Researcher: The target is a DUF5615 domain-containing protein from Candidatus Woesearchaeota: MKLLTDENVATSVYNALLEENFDVKDIKAENLNGSSDKKVLDLAIKEKRIIITHDQDFANVLNQKVKHKGIILLRFRIQLPKIIINTLIHILKSKIKDKLENNVTIISEDKIKIHTNI

The starting nanobody, numbered sequentially along its chain, is: QVQLVESGGGLVRPGGSLRLSCAASGSTSIIFAMGWYRQAPGKQRELVARISLPGITKYADSVKGRFTISRDNAKNAVYLQMNSLKPEDTAVYYCNALILDGEPEYYWGQGTQVTVSS

A model of the two together, with the target as the first chain:
Amino acid sequence: MKLLTDENVATSVYNALLEENFDVKDIKAENLNGSSDKKVLDLAIKEKRIIITHDQDFANVLNQKVKHKGIILLRFRIQLPKIIINTLIHILKSKIKDKLENNVTIISEDKIKIHTNI
Amino acid sequence: QVQLVESGGGLVRPGGSLRLSCAASGSTSIIFAMGWYRQAPGKQRELVARISLPGITKYADSVKGRFTISRDNAKNAVYLQMNSLKPEDTAVYYCNALILDGEPEYYWGQGTQVTVSS
Repeated sequence: MKLLTDENVATSVYNALLEENFDVKDIKAENLNGSSDKKVLDLAIKEKRIIITHDQDFANVLNQKVKHKGIILLRFRIQLPKIIINTLIHILKSKIKDKLENNVTIISEDKIKIHTNI
Repeated sequence: QVQLVESGGGLVRPGGSLRLSCAASGSTSIIFAMGWYRQAPGKQRELVARISLPGITKYADSVKGRFTISRDNAKNAVYLQMNSLKPEDTAVYYCNALILDGEPEYYWGQGTQVTVSS
């Protein structure tokens, strides 16, 4: 499983994923700040990475049937990195990790929805 | 198989207190969120309180300040401390858990009766 943290995801989230030995790239660490959503999506497709982002605009992939390798949409009311890190690590180490690729997954503090997409 | 076992319901005077307990058994999967719903006769089931994996809570407006939810992740258990009980709190209380077992799935307990009466 390969991951890509979008620019709006805190660097501490990216670092925590690295510390847990995930294959993760970060838009900021790749010197790609200011990249459009399309550029982020194209990179993720090229490298077969699941995008992690706060950006609601990635939800439009479901309505427009845009190609992707997986998207995790973070919808936390309290966007504290510690809460996001704890939640993400548990999900990524759970049996549902096998459902994340090629799907759009919406995560909040107490809810998770997996939307199957082509 | 996951089973949610509730306890602590009963008959209590107005102004009294009860503590509900619910434990999940038969699962080694991550319990993403746990909570309590209630249903009074002739009414729809409604949220009372939920608690997330990192401990973030939400409450129905009608119970704020009177009810407190907590969880014990080591025991896979959730608790509802109900203080200052009113006749309108009379309902069947259902434990609910969102468990990440291959897919995110909601599990429900059988319910425990709470009756607040003179």

Modeller: All structures and effects of sequence changes here are computed predictions, not measurements.

Researcher: What is the expected binding outcome of A33Y, in the nanobody's CDR1?

Modeller: Probably much diminished binding. A33 rests against target D110, whereas the tyrosine variant has no reliable placement on the target. A site suited to a methyl group may have no room for a ring.

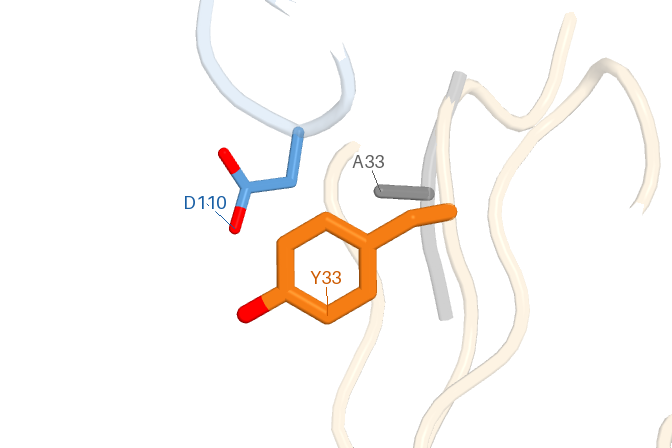
A33Y beside target D110, with the old side chain gray, the new one orange and target residues blue. The close-ups each come from a single predicted structure, whose polar contacts are dashed; the discussion ignores those that don't recur across predictions.

Researcher: True or false: F32H, also in CDR1, changes binding very little.

Modeller: False; predicted binding deteriorates sharply. F32 lies against target T87, I91 and the stretch from E109 to I112. With histidine, no convincing complex emerges, suggesting that a smaller, more polar ring cannot replace that hydrophobic packing.

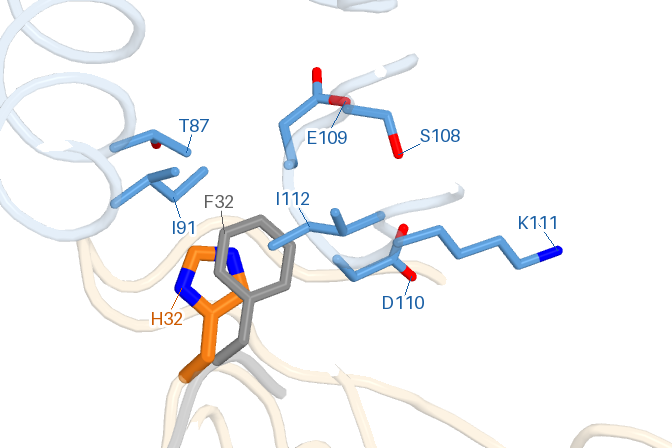
F32H among target T87, I91 and S108 through I112.

Researcher: What is the net effect of P54V, in CDR2?

Modeller: A predicted gain in binding, so this variant becomes the template, the design that further swaps build on. Proline only grazes target I83, N86 and T87, while valine settles against N86. Its branched side chain or freer backbone may fit that helix better.

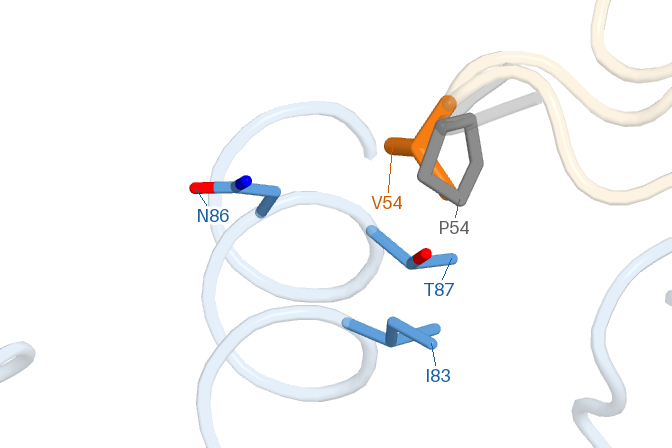
P54V near target I83, N86 and T87.

Researcher: Is S52F, in CDR2, harmful or helpful?

Modeller: Very harmful, the predictions suggest. The small serine sits against target E109, and the phenylalanine variant cannot be placed with confidence. A bulky, oily ring probably suits this acidic loop poorly.

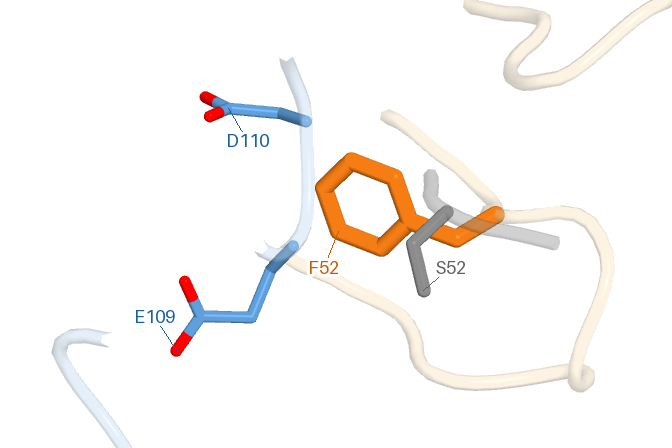
S52F beside target E109 and D110.

Researcher: What outcome is expected from S52T?

Modeller: Probably diminished binding. Threonine keeps the contact with target E109 and adds D110, but binder R50 loses its hydrogen bond to the D110 backbone, and binder K58 loses its salt bridge to that residue. Even an extra methyl group seems to disturb the neighbouring polar contacts.

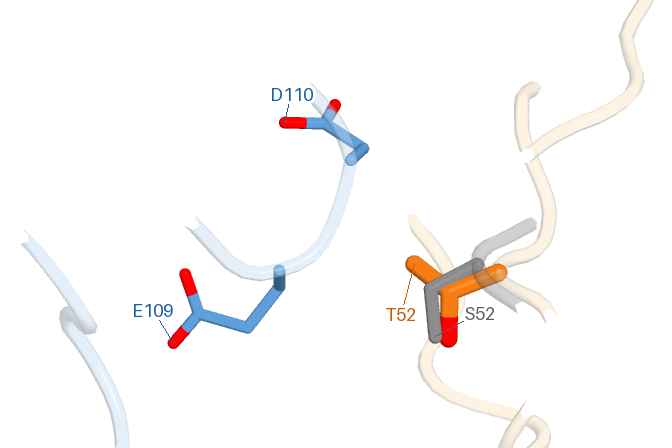
S52T beside target E109 and D110.

Researcher: True or false: compared with the template, L100M in CDR3 makes little difference.

Modeller: False; modelled binding deteriorates. Leucine touches target I96, and methionine reaches I91 and I112 as well, so the contacts do not explain the loss. Holding a more flexible side chain in place may carry a cost.

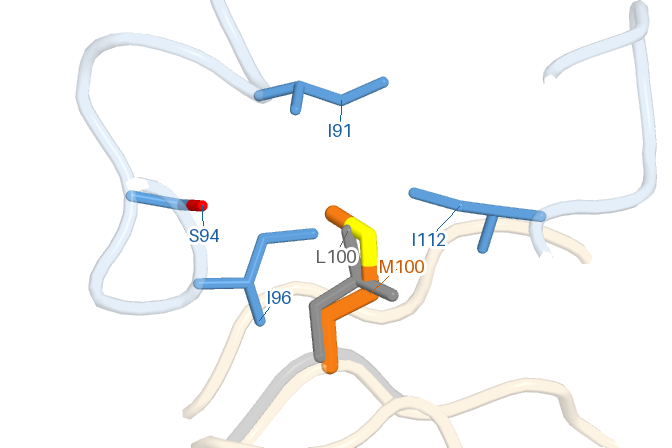
L100M among target I91, S94, I96 and I112.

Researcher: What is the net effect of giving the template I56V, in CDR2?

Modeller: Essentially none is predicted, and the template keeps isoleucine. The shorter valine loses target I78 but still meets I83 and E109, which appears to be enough.

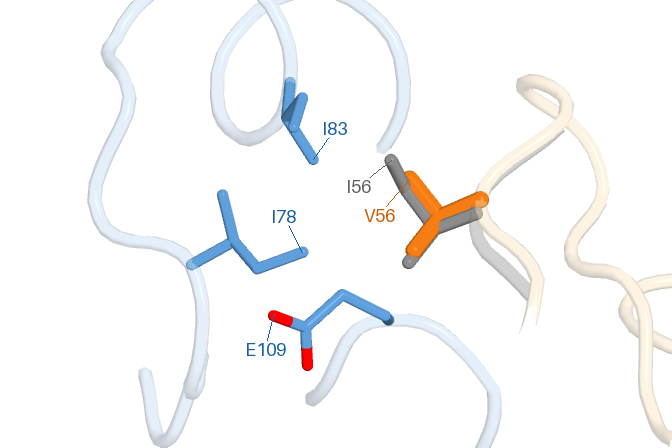
I56V near target I78, I83 and E109.

Researcher: Is combining R50N and L53R in CDR2 with L98T in CDR3 harmful or helpful?

Modeller: Very harmful, by prediction, with no dependable bound arrangement. In the template, R50 forms a salt bridge and a backbone hydrogen bond with target D110, L53 meets target H90, and L98 meets target K111 and I112. The swaps remove a matched charge and make two hydrophobic positions polar, but this trial cannot apportion the blame.

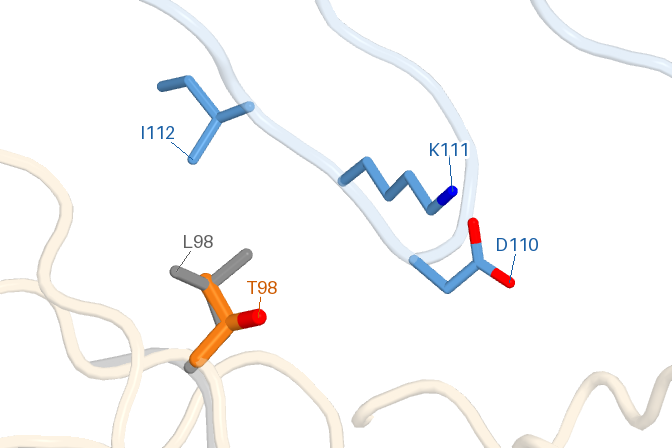
L98T beside target D110, K111 and I112.

Researcher: What is the expected outcome of I30A, in CDR1?

Modeller: Probably weaker binding. Isoleucine leans on target H90 and S94, while alanine makes no lasting contact, presumably being too short. Elsewhere, binder L100 picks up target I112, but binder K58 loses its salt bridge to target D110.

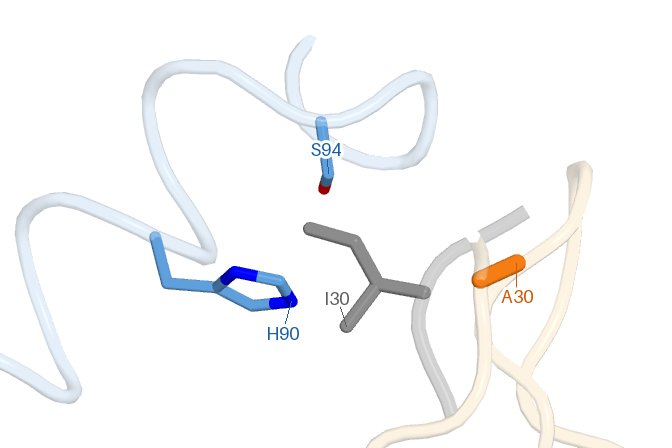
I30A near target H90 and S94.

Researcher: True or false: F32M in CDR1, together with L53S and V54N in CDR2, changes binding very little.

Modeller: False; predicted binding falls steeply. The template uses F32 for broad packing, L53 against target H90 and V54 against target N86, whereas the variant's placement is uncertain. Losing so much hydrophobic surface is a plausible cause, though no single swap is isolated.

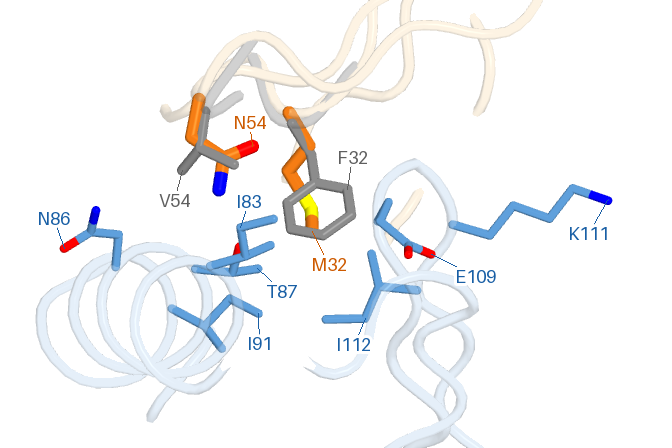
F32M and V54N laid onto the template's pose, with target I83, N86, T87, I91, E109, K111 and I112.

Researcher: What is the net effect of P104L, in CDR3?

Modeller: A large predicted loss. Proline nestles against target strand residues I112 and I114, and the leucine variant finds no reliable fit. Leucine is hydrophobic too, so proline's compact shape or its restraint on the loop probably matters.

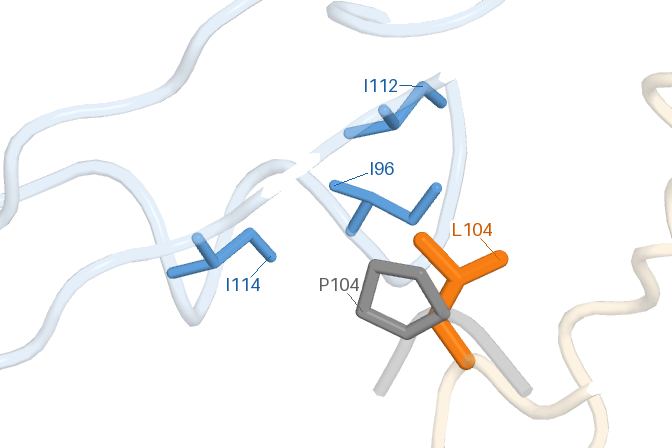
P104L near target I96, I112 and I114.

Researcher: Is G102D, in CDR3, harmful or helpful?

Modeller: Helpful, according to the prediction, and it joins the template. Like glycine, aspartate only brushes target K95, I96 and K99, although binder L100 gains contact with target S94. A negative charge near those lysines, or a less flexible loop, could help, but the direct contacts do not settle it.

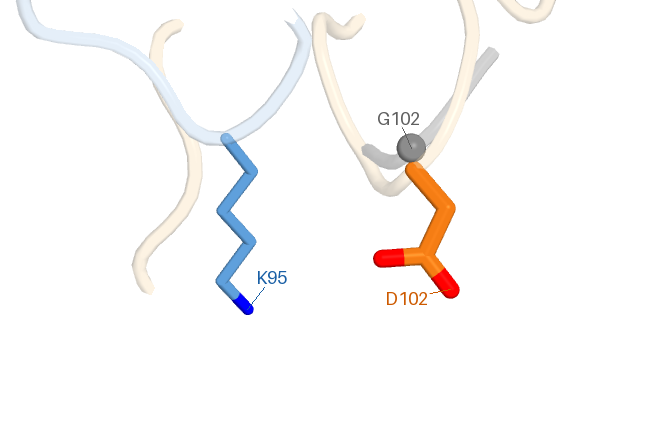
G102D near target K95.

Researcher: What binding outcome is expected for I30Y, in CDR1?

Modeller: Probably diminished binding. Tyrosine keeps the contact with target S94 and hydrogen bonds to the backbone of target K93, but gives up target H90. Alanine loses that contact too, so a medium-sized aliphatic side chain may fit best.

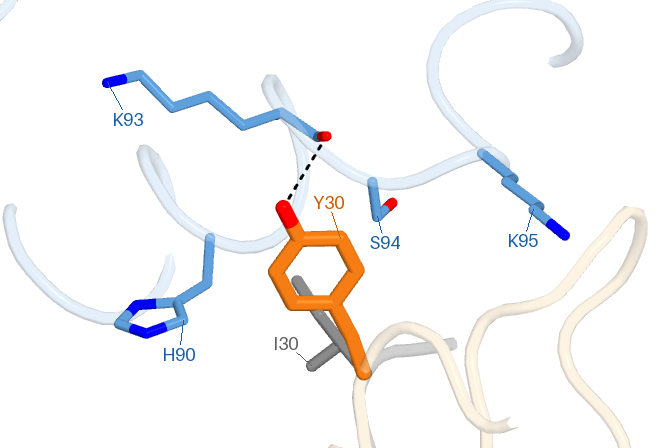
I30Y among target H90, K93, S94 and K95.

Researcher: True or false: L53I and K58R in CDR2, plus E103W in CDR3, leave binding much the same.

Modeller: False; predicted binding improves, and all three enter the template. I53 meets target H90 as leucine does. R58 makes a salt bridge to target D110 that K58 lacks in the preceding template, while staying near the like charge of target K111. Where E103 only skims target I96, tryptophan spreads across target K99, I114 and T116. Binder L98 also gains contact with target I112. The broad ring and the salt bridge are both plausible contributors, but their effects cannot be separated.

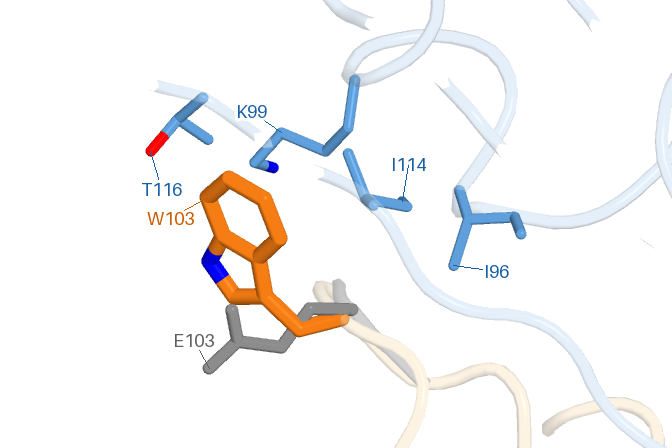
E103W with target I96, K99, I114 and T116.

Researcher: What is the net effect of P104M, in CDR3, on this template?

Modeller: A large loss in modelled binding. Methionine touches target I96, I112 and I114 just as proline does, but neighbouring binder W103 loses its hold on target K99, I114 and T116. Together with the leucine result, this suggests that proline sets the shape of the loop.

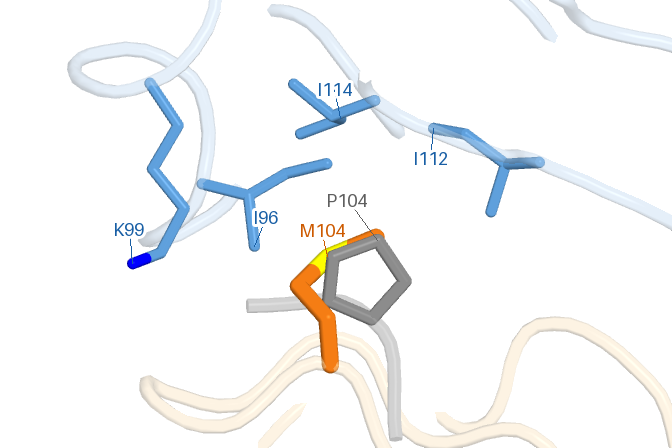
P104M near target I96, K99, I112 and I114.

Researcher: Is I56V in CDR2 harmful or helpful in the current template?

Modeller: Neither, apparently: predicted binding is about the same, and isoleucine stays. Here both side chains reach target I78, I83 and E109, consistent with the position tolerating a slight trim.

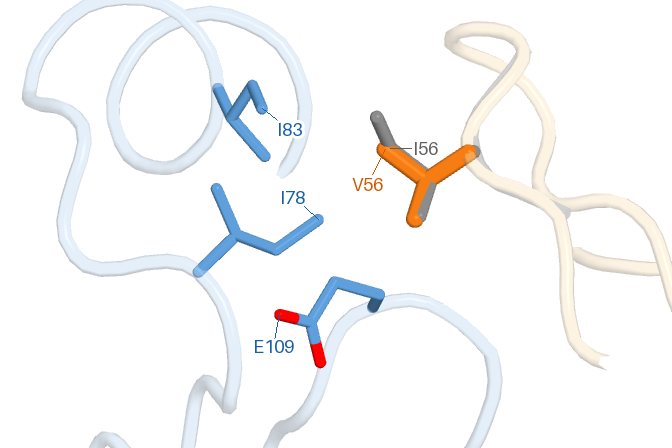
I56V with target I78, I83 and E109.

Researcher: Which design comes out best overall?

Modeller: The one carrying L53I, P54V, K58R, G102D and E103W. It has a confidently modelled interface and is predicted to bind far better than the starting nanobody: QVQLVESGGGLVRPGGSLRLSCAASGSTSIIFAMGWYRQAPGKQRELVARISIVGITRYADSVKGRFTISRDNAKNAVYLQMNSLKPEDTAVYYCNALILDDWPEYYWGQGTQVTVSS

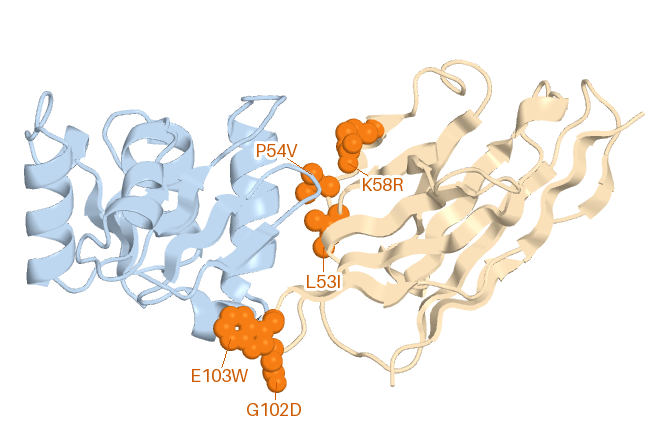
The whole final complex, with the target pale blue, the binder pale orange and side chains that differ from the start as orange spheres.

Researcher: What does this target want from a binder?

Modeller: The predictions favor hydrophobic packing beside a polar network around target D110. Binder F32 supplies an aromatic ring between the helix bearing target T87 and I91 and the target's E109 to I112 stretch. Binder R50 and R58 offer positive charges to D110, while nearby binder A33 and S52 do best staying small.

Along the target's helices and adjoining loops, they favor branched aliphatic side chains at binder positions 30, 53, 54, 56 and 100, with either isoleucine or valine at 56. The target strand bearing I112 and I114 is covered by binder L98, P104 and W103, though the tryptophan's benefit is seen only in combination. Aspartate is favored at binder 102, whose backbone hydrogen bonds to target K99 in the final model.

They argue against adding bulk at binder 33 or 52, putting histidine at 32, or replacing P104 with a longer hydrophobic residue. Extra contacts alone are a poor guide, since a swap can touch more of the target while its neighbours lose their grip.